Biochemist: The target is a plasmid stabilization system protein from Pirellulales.

Target sequence: MSDRPLFIRPEAKQDLGEARAWYDQQQEGLGSEFLAKVYERFEEIEQSPQHYAAGYHGVRAANVDRFPYIVRFAEINSRIEVIAVHHGSRNPSEWRRRAGN

Starting minibinder: QEIPPYSPEELRAMSPEEKQALRRQYRALGEELARRFMADDAEIGVNREAIGAKARQLARAQRTQPELFPEADAFYRRELAQ

Structural biologist: All the structures and binding changes here are computational predictions, not observations.

Biochemist: What does the binder edit Ala28→Glu do?

Structural biologist: It is expected to make little difference, so the starting design remains the current lead. Neither side chain at this helix 2 position steadily contacts the target, although binder Phe37 loses a backbone hydrogen bond to target Lys13.

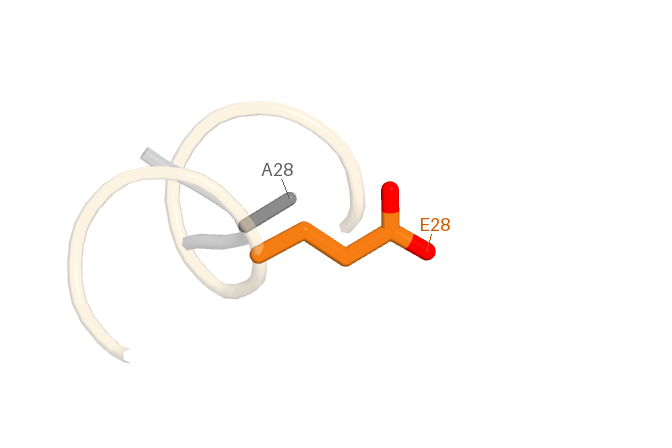
Ala28→Glu, with the old side chain gray and the new one orange; target residues, blue in close-ups, are too distant to appear. These views use one predicted model apiece and draw its polar contacts as dashes; some don't hold up in repeat predictions, and the text doesn't count them.

Biochemist: And Phe69→Lys with Gln82→Ile?

Structural biologist: The calculation strongly disfavors the pair. Both are loop positions: binder Phe69 rests against target Glu33, while Gln82 grazes target Trp22. The variant cannot be placed reliably, so neither edit can be singled out.

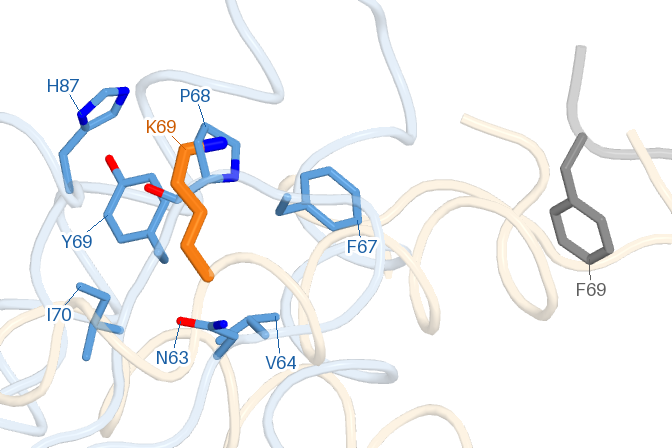
Phe69→Lys, overlaid on the earlier pose, near target Phe67, Pro68 and Tyr69.

Biochemist: What about Ile51→Val, Leu58→Phe and Phe69→Leu?

Structural biologist: Together they are expected to hurt badly. In the current lead, helix 3 sets Ile51 against target Tyr39 and Leu58 against target Ser32 and Ala36. The replacements are all hydrophobic, yet the binding arrangement becomes uncertain, suggesting that shape matters.

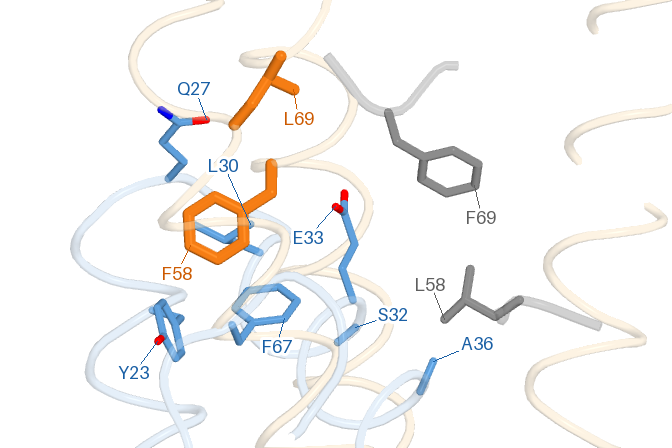
Leu58→Phe and Phe69→Leu, overlaid on the earlier pose, near target Ser32, Glu33 and Ala36.

Biochemist: How does Ile51→Trp fare alone?

Structural biologist: It is disfavored. Isoleucine meets target Tyr39, whereas tryptophan leaves no dependable placement. Its large ring may not fit there.

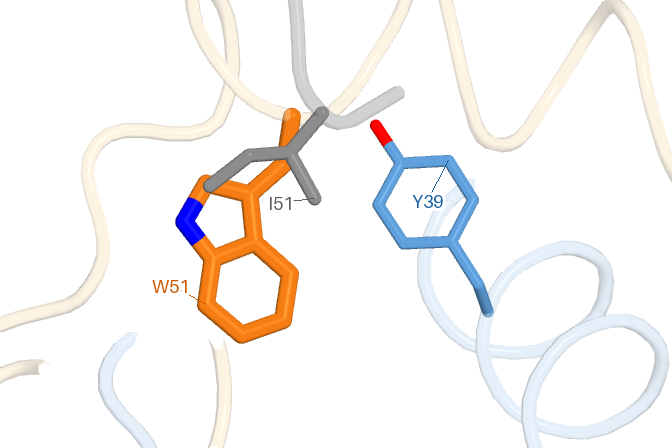
Ile51→Trp beside target Tyr39.

Biochemist: And the step combining Arg24→Glu and Leu58→Ala?

Structural biologist: That is expected to hurt greatly, and the binder's position is again uncertain. Arg24, in helix 2, has no steady partner, so shortening Leu58 over target Ser32 and Ala36 is a plausible cause, but the charge reversal could also matter.

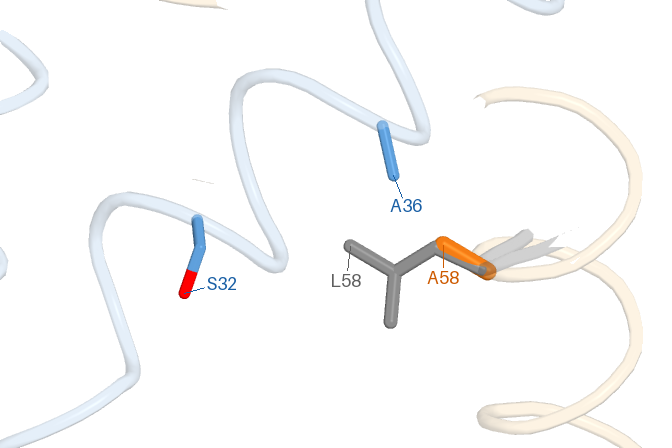
Leu58→Ala with target Ser32 and Ala36.

Biochemist: What happens with Glu71→Asn?

Structural biologist: The calculation favors it, making this the current lead. The loop residue's contact with target Gln27 becomes marginal, while binder Arg48 gains a backbone hydrogen bond with target Tyr39. Removing a negative charge near target Glu28 and Glu33 may be the benefit.

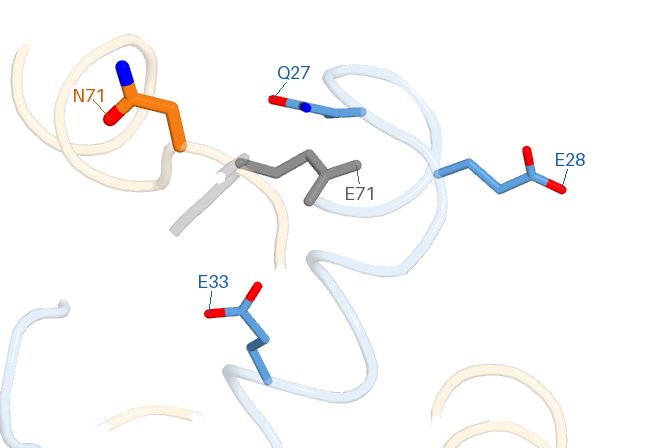
Glu71→Asn near target Gln27, Glu28 and Glu33.

Biochemist: Then Leu33→Phe with Phe75→Asn?

Structural biologist: This step is expected to help, and both edits carry forward. In helix 2, leucine reaches only target Ala36, but phenylalanine also covers Leu35 and Tyr39, a hydrophobic patch suited to an aromatic ring. In helix 4, Asn75 keeps target Leu30 and lets go of Gln26.

Binder Ala42 and Ile44 also gain backbone-to-backbone hydrogen bonds with target Ile8 and Leu6, though some contacts disappear, including binder Arg48's new bond. Neither edit can take the credit alone.

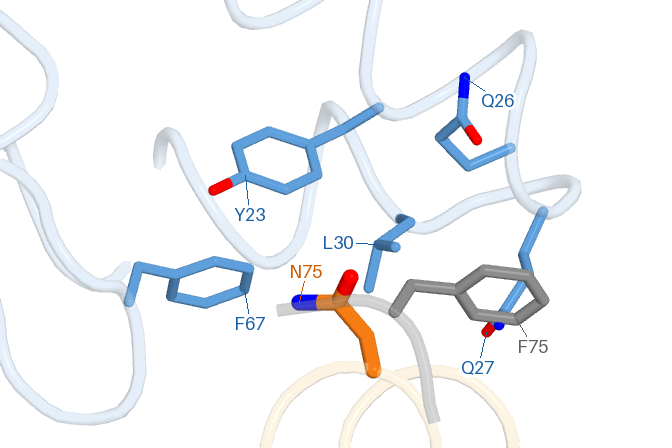
Phe75→Asn with target Tyr23, Gln26 and Leu30.

Biochemist: What about Gln62→Met?

Structural biologist: It is favored and joins the current lead. Both side chains lie against target Glu33 and Lys37 from helix 3, so the contacts alone don't explain it. Methionine may better suit the hydrocarbon stems of those charged residues.

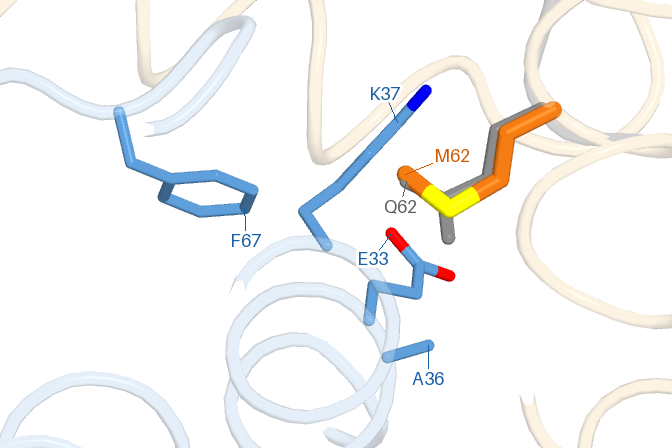
Gln62→Met beside target Glu33 and Lys37.

Biochemist: And Ala34→Asn?

Structural biologist: The calculation disfavors it, so alanine stays. This helix 2 position keeps target Ser32 and adds Arg20. Perhaps partly burying a larger, polar group costs more than the added contact returns.

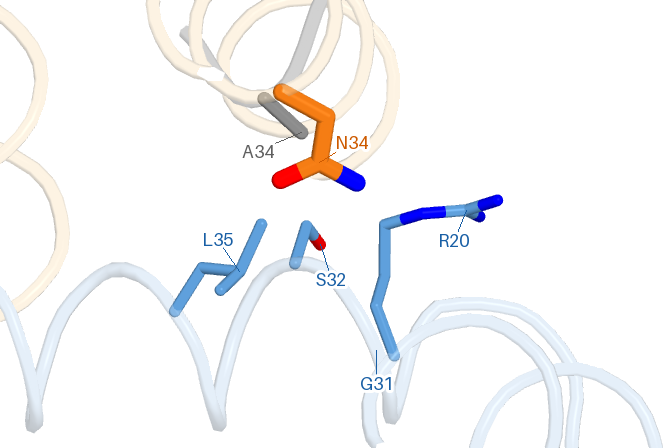
Ala34→Asn near target Arg20 and Ser32.

Biochemist: How about Met38→Asp?

Structural biologist: That is expected to hurt. Methionine, in helix 2, nestles among target Lys13, Leu16 and Leu35. Aspartate trades those for a salt bridge to target Arg20, and binder Gly30 loses its backbone hydrogen bond to target Ser32. The charge pair apparently cannot replace the hydrophobic packing.

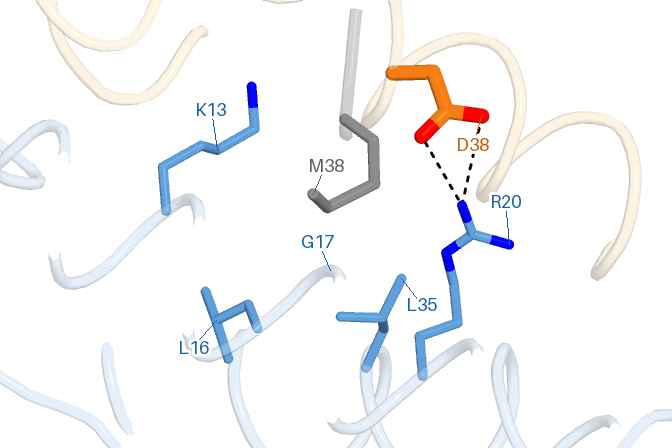
Met38→Asp with target Lys13, Leu16, Arg20 and Leu35.

Biochemist: What does Ala34→Asp do?

Structural biologist: It is disfavored too. Aspartate forms a salt bridge with target Arg20 but approaches the like-charged target Asp24, and binder Gly30 again loses its hydrogen bond. Taken with asparagine, this suggests the position prefers something small and nonpolar.

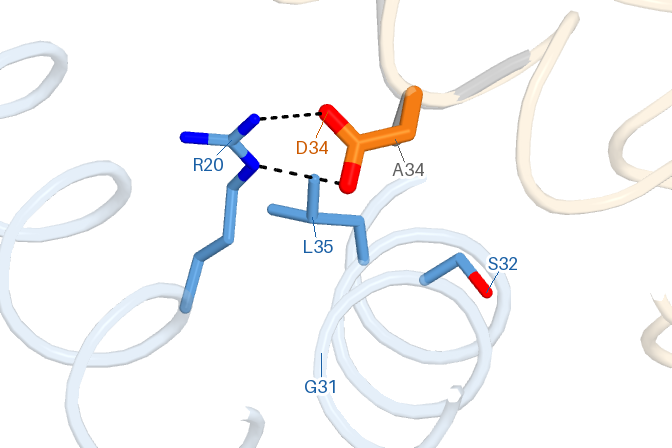
Ala34→Asp near target Arg20, Ser32 and Leu35.

Biochemist: And Asn71→Leu with Asp73→Glu?

Structural biologist: The calculation is about neutral, and neither loop edit is kept. Leucine gives up a hydrogen bond to target Gln27 while adding contact with Leu30, and either acid at binder position 73 pairs with target Arg66. Elsewhere, binder Arg27 loses its salt bridge to target Glu28.

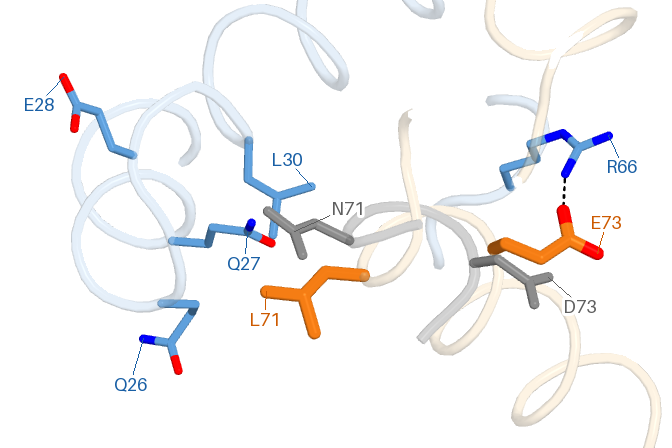
Asn71→Leu and Asp73→Glu with target Gln27, Leu30 and Arg66.

Biochemist: What comes of Arg36→Leu, Ala59→Ile and Asn75→Gln?

Structural biologist: They are expected to help, and all three enter the current lead. Where Ala59 only skims the target, isoleucine reaches from helix 3 onto target Ala36 and Glu40. Binder position 36 has no steady contact either way, and position 75 releases target Tyr23 and Leu30.

The binder also shifts, bringing its Pro70 against target Gln27 and Glu33. Better filling by Ile59 is a reasonable guess, but this step doesn't isolate it.

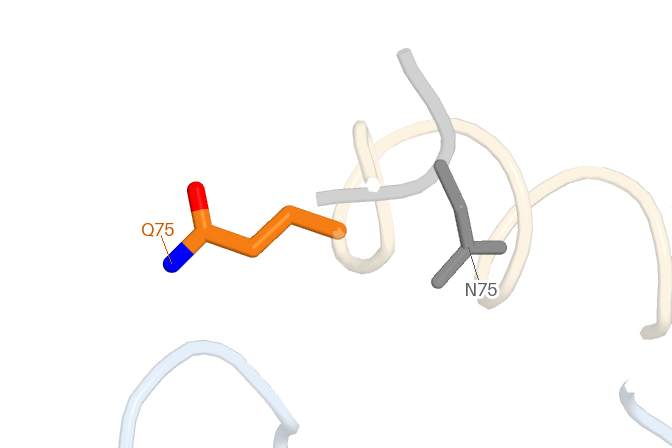
Asn75→Gln, with the old binder overlaid on the new pose and no target residue near enough to draw.

Biochemist: And Phe69→Arg with Asn71→Thr?

Structural biologist: The pair is disfavored. Arginine keeps contact with target Glu33 and adds a salt bridge to it, but sits near target Arg66, where repulsion may offset the gain. Binder position 71 only brushes target Gln27 before and after, though its edit may contribute.

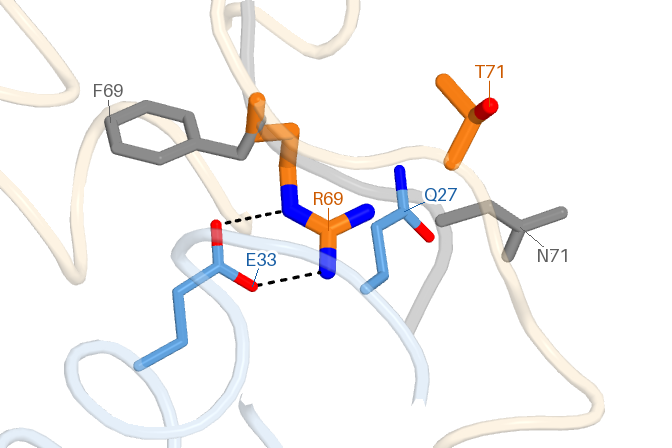
Phe69→Arg and Asn71→Thr near target Gln27 and Glu33.

Biochemist: What about Ala74→Val?

Structural biologist: Essentially no change is expected, so alanine remains. Neither residue at this helix 4 position holds a steady target contact.

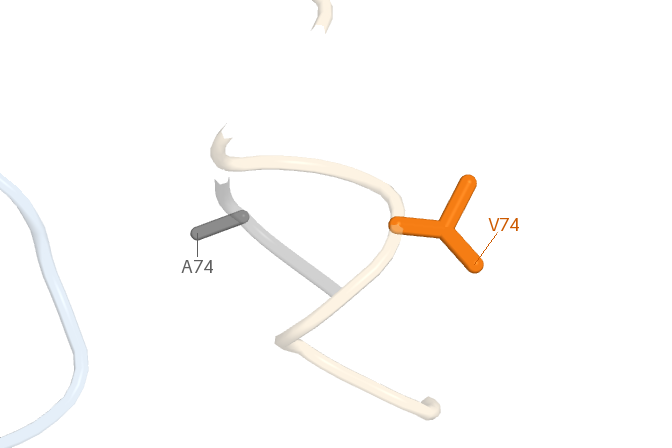
Ala74→Val, with the old binder overlaid on the new pose and no target residue within drawing range.

Biochemist: How do Ala39→Leu, Ile44→Val and Pro70→Met fare?

Structural biologist: They come out about even and are not kept. Binder position 39 still bonds to target Lys13 through the backbone, and position 44 still hardly reaches it. Met70 loses target Leu30 but gains a backbone hydrogen bond to Glu33, possibly an even trade.

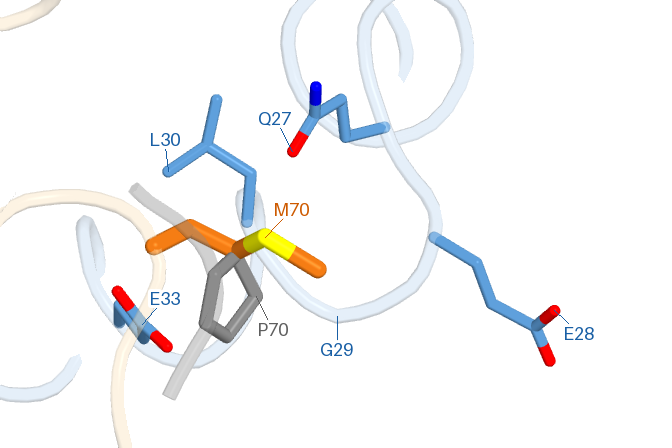
Pro70→Met with target Gln27, Leu30 and Glu33.

Biochemist: And Arg78→Lys?

Structural biologist: The calculation has no real preference, so arginine stays. This helix 4 edit keeps the positive charge and swaps a glancing contact with target Trp22 for one with His87.

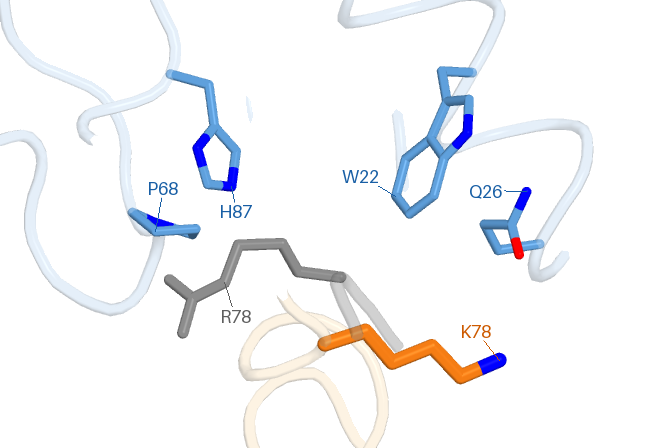
Arg78→Lys near target Trp22 and His87.

Biochemist: What about Arg27→Lys, Arg48→Leu and Ile51→Leu?

Structural biologist: This step is expected to hurt and is not kept. Lys27, in helix 2, preserves the salt bridge to target Glu28 but loses Gly29. Binder Leu48 newly meets target Tyr39, Leu51 stays against that ring, and the binder shifts. The contacts don't identify which edit is responsible.

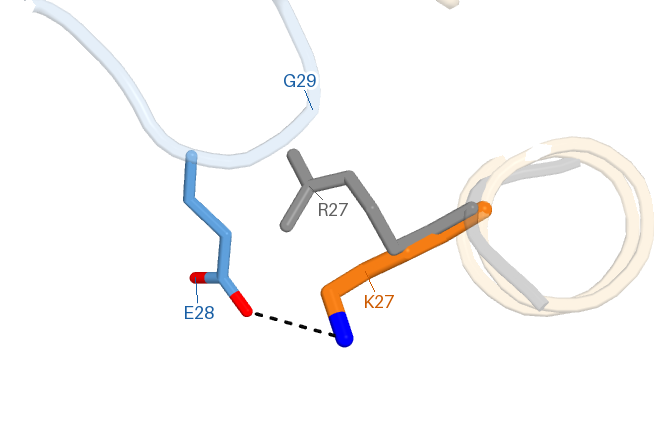
Arg27→Lys beside target Glu28 and Gly29.

Biochemist: Which design is best overall?

Structural biologist: The one carrying Leu33→Phe, Arg36→Leu, Ala59→Ile, Gln62→Met, Glu71→Asn and Phe75→Gln, the last by way of asparagine. The calculation strongly favors it over the start and predicts its interface confidently.

Final sequence: QEIPPYSPEELRAMSPEEKQALRRQYRALGEEFARLFMADDAEIGVNREAIGAKARQLIRAMRTQPELFPNADAQYRRELAQ

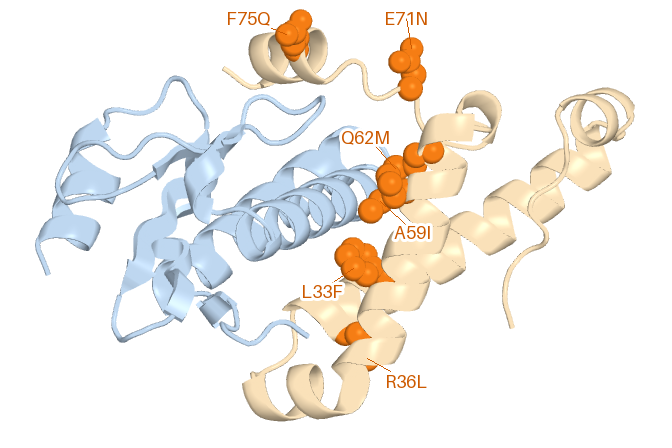
The final complex, with the target pale blue, the binder pale orange and side chains that differ from the start as orange spheres.

Biochemist: So what does this target want from a binder?

Structural biologist: The predictions favor a hydrophobic face built from helices 2 and 3. Aromatic Phe33 and Phe37 share target Leu35 and Tyr39, and flexible Met38 reaches target Lys13, Leu16 and Leu35. Binder Ile51 and Ala55 meet target Tyr39, aliphatic Leu58 and Ile59 cover target Ala36, and binder Met62, Phe69 and Pro70 gather around target Glu33.

Around that face, the favored design pairs binder Arg27, Glu31 and Arg56 with target Glu28, Arg20 and Glu43, respectively. Binder Gly30 and Ala39 add backbone hydrogen bonds to target Ser32 and Lys13.

On the binder, the predictions argue against asparagine or aspartate at 34, aspartate at 38, tryptophan at 51 and glutamate at 71. Replacing Leu58 or Phe69 also looks risky, although those edits always come with others. Above all, they caution against giving up a nonpolar fit just to gain a salt bridge.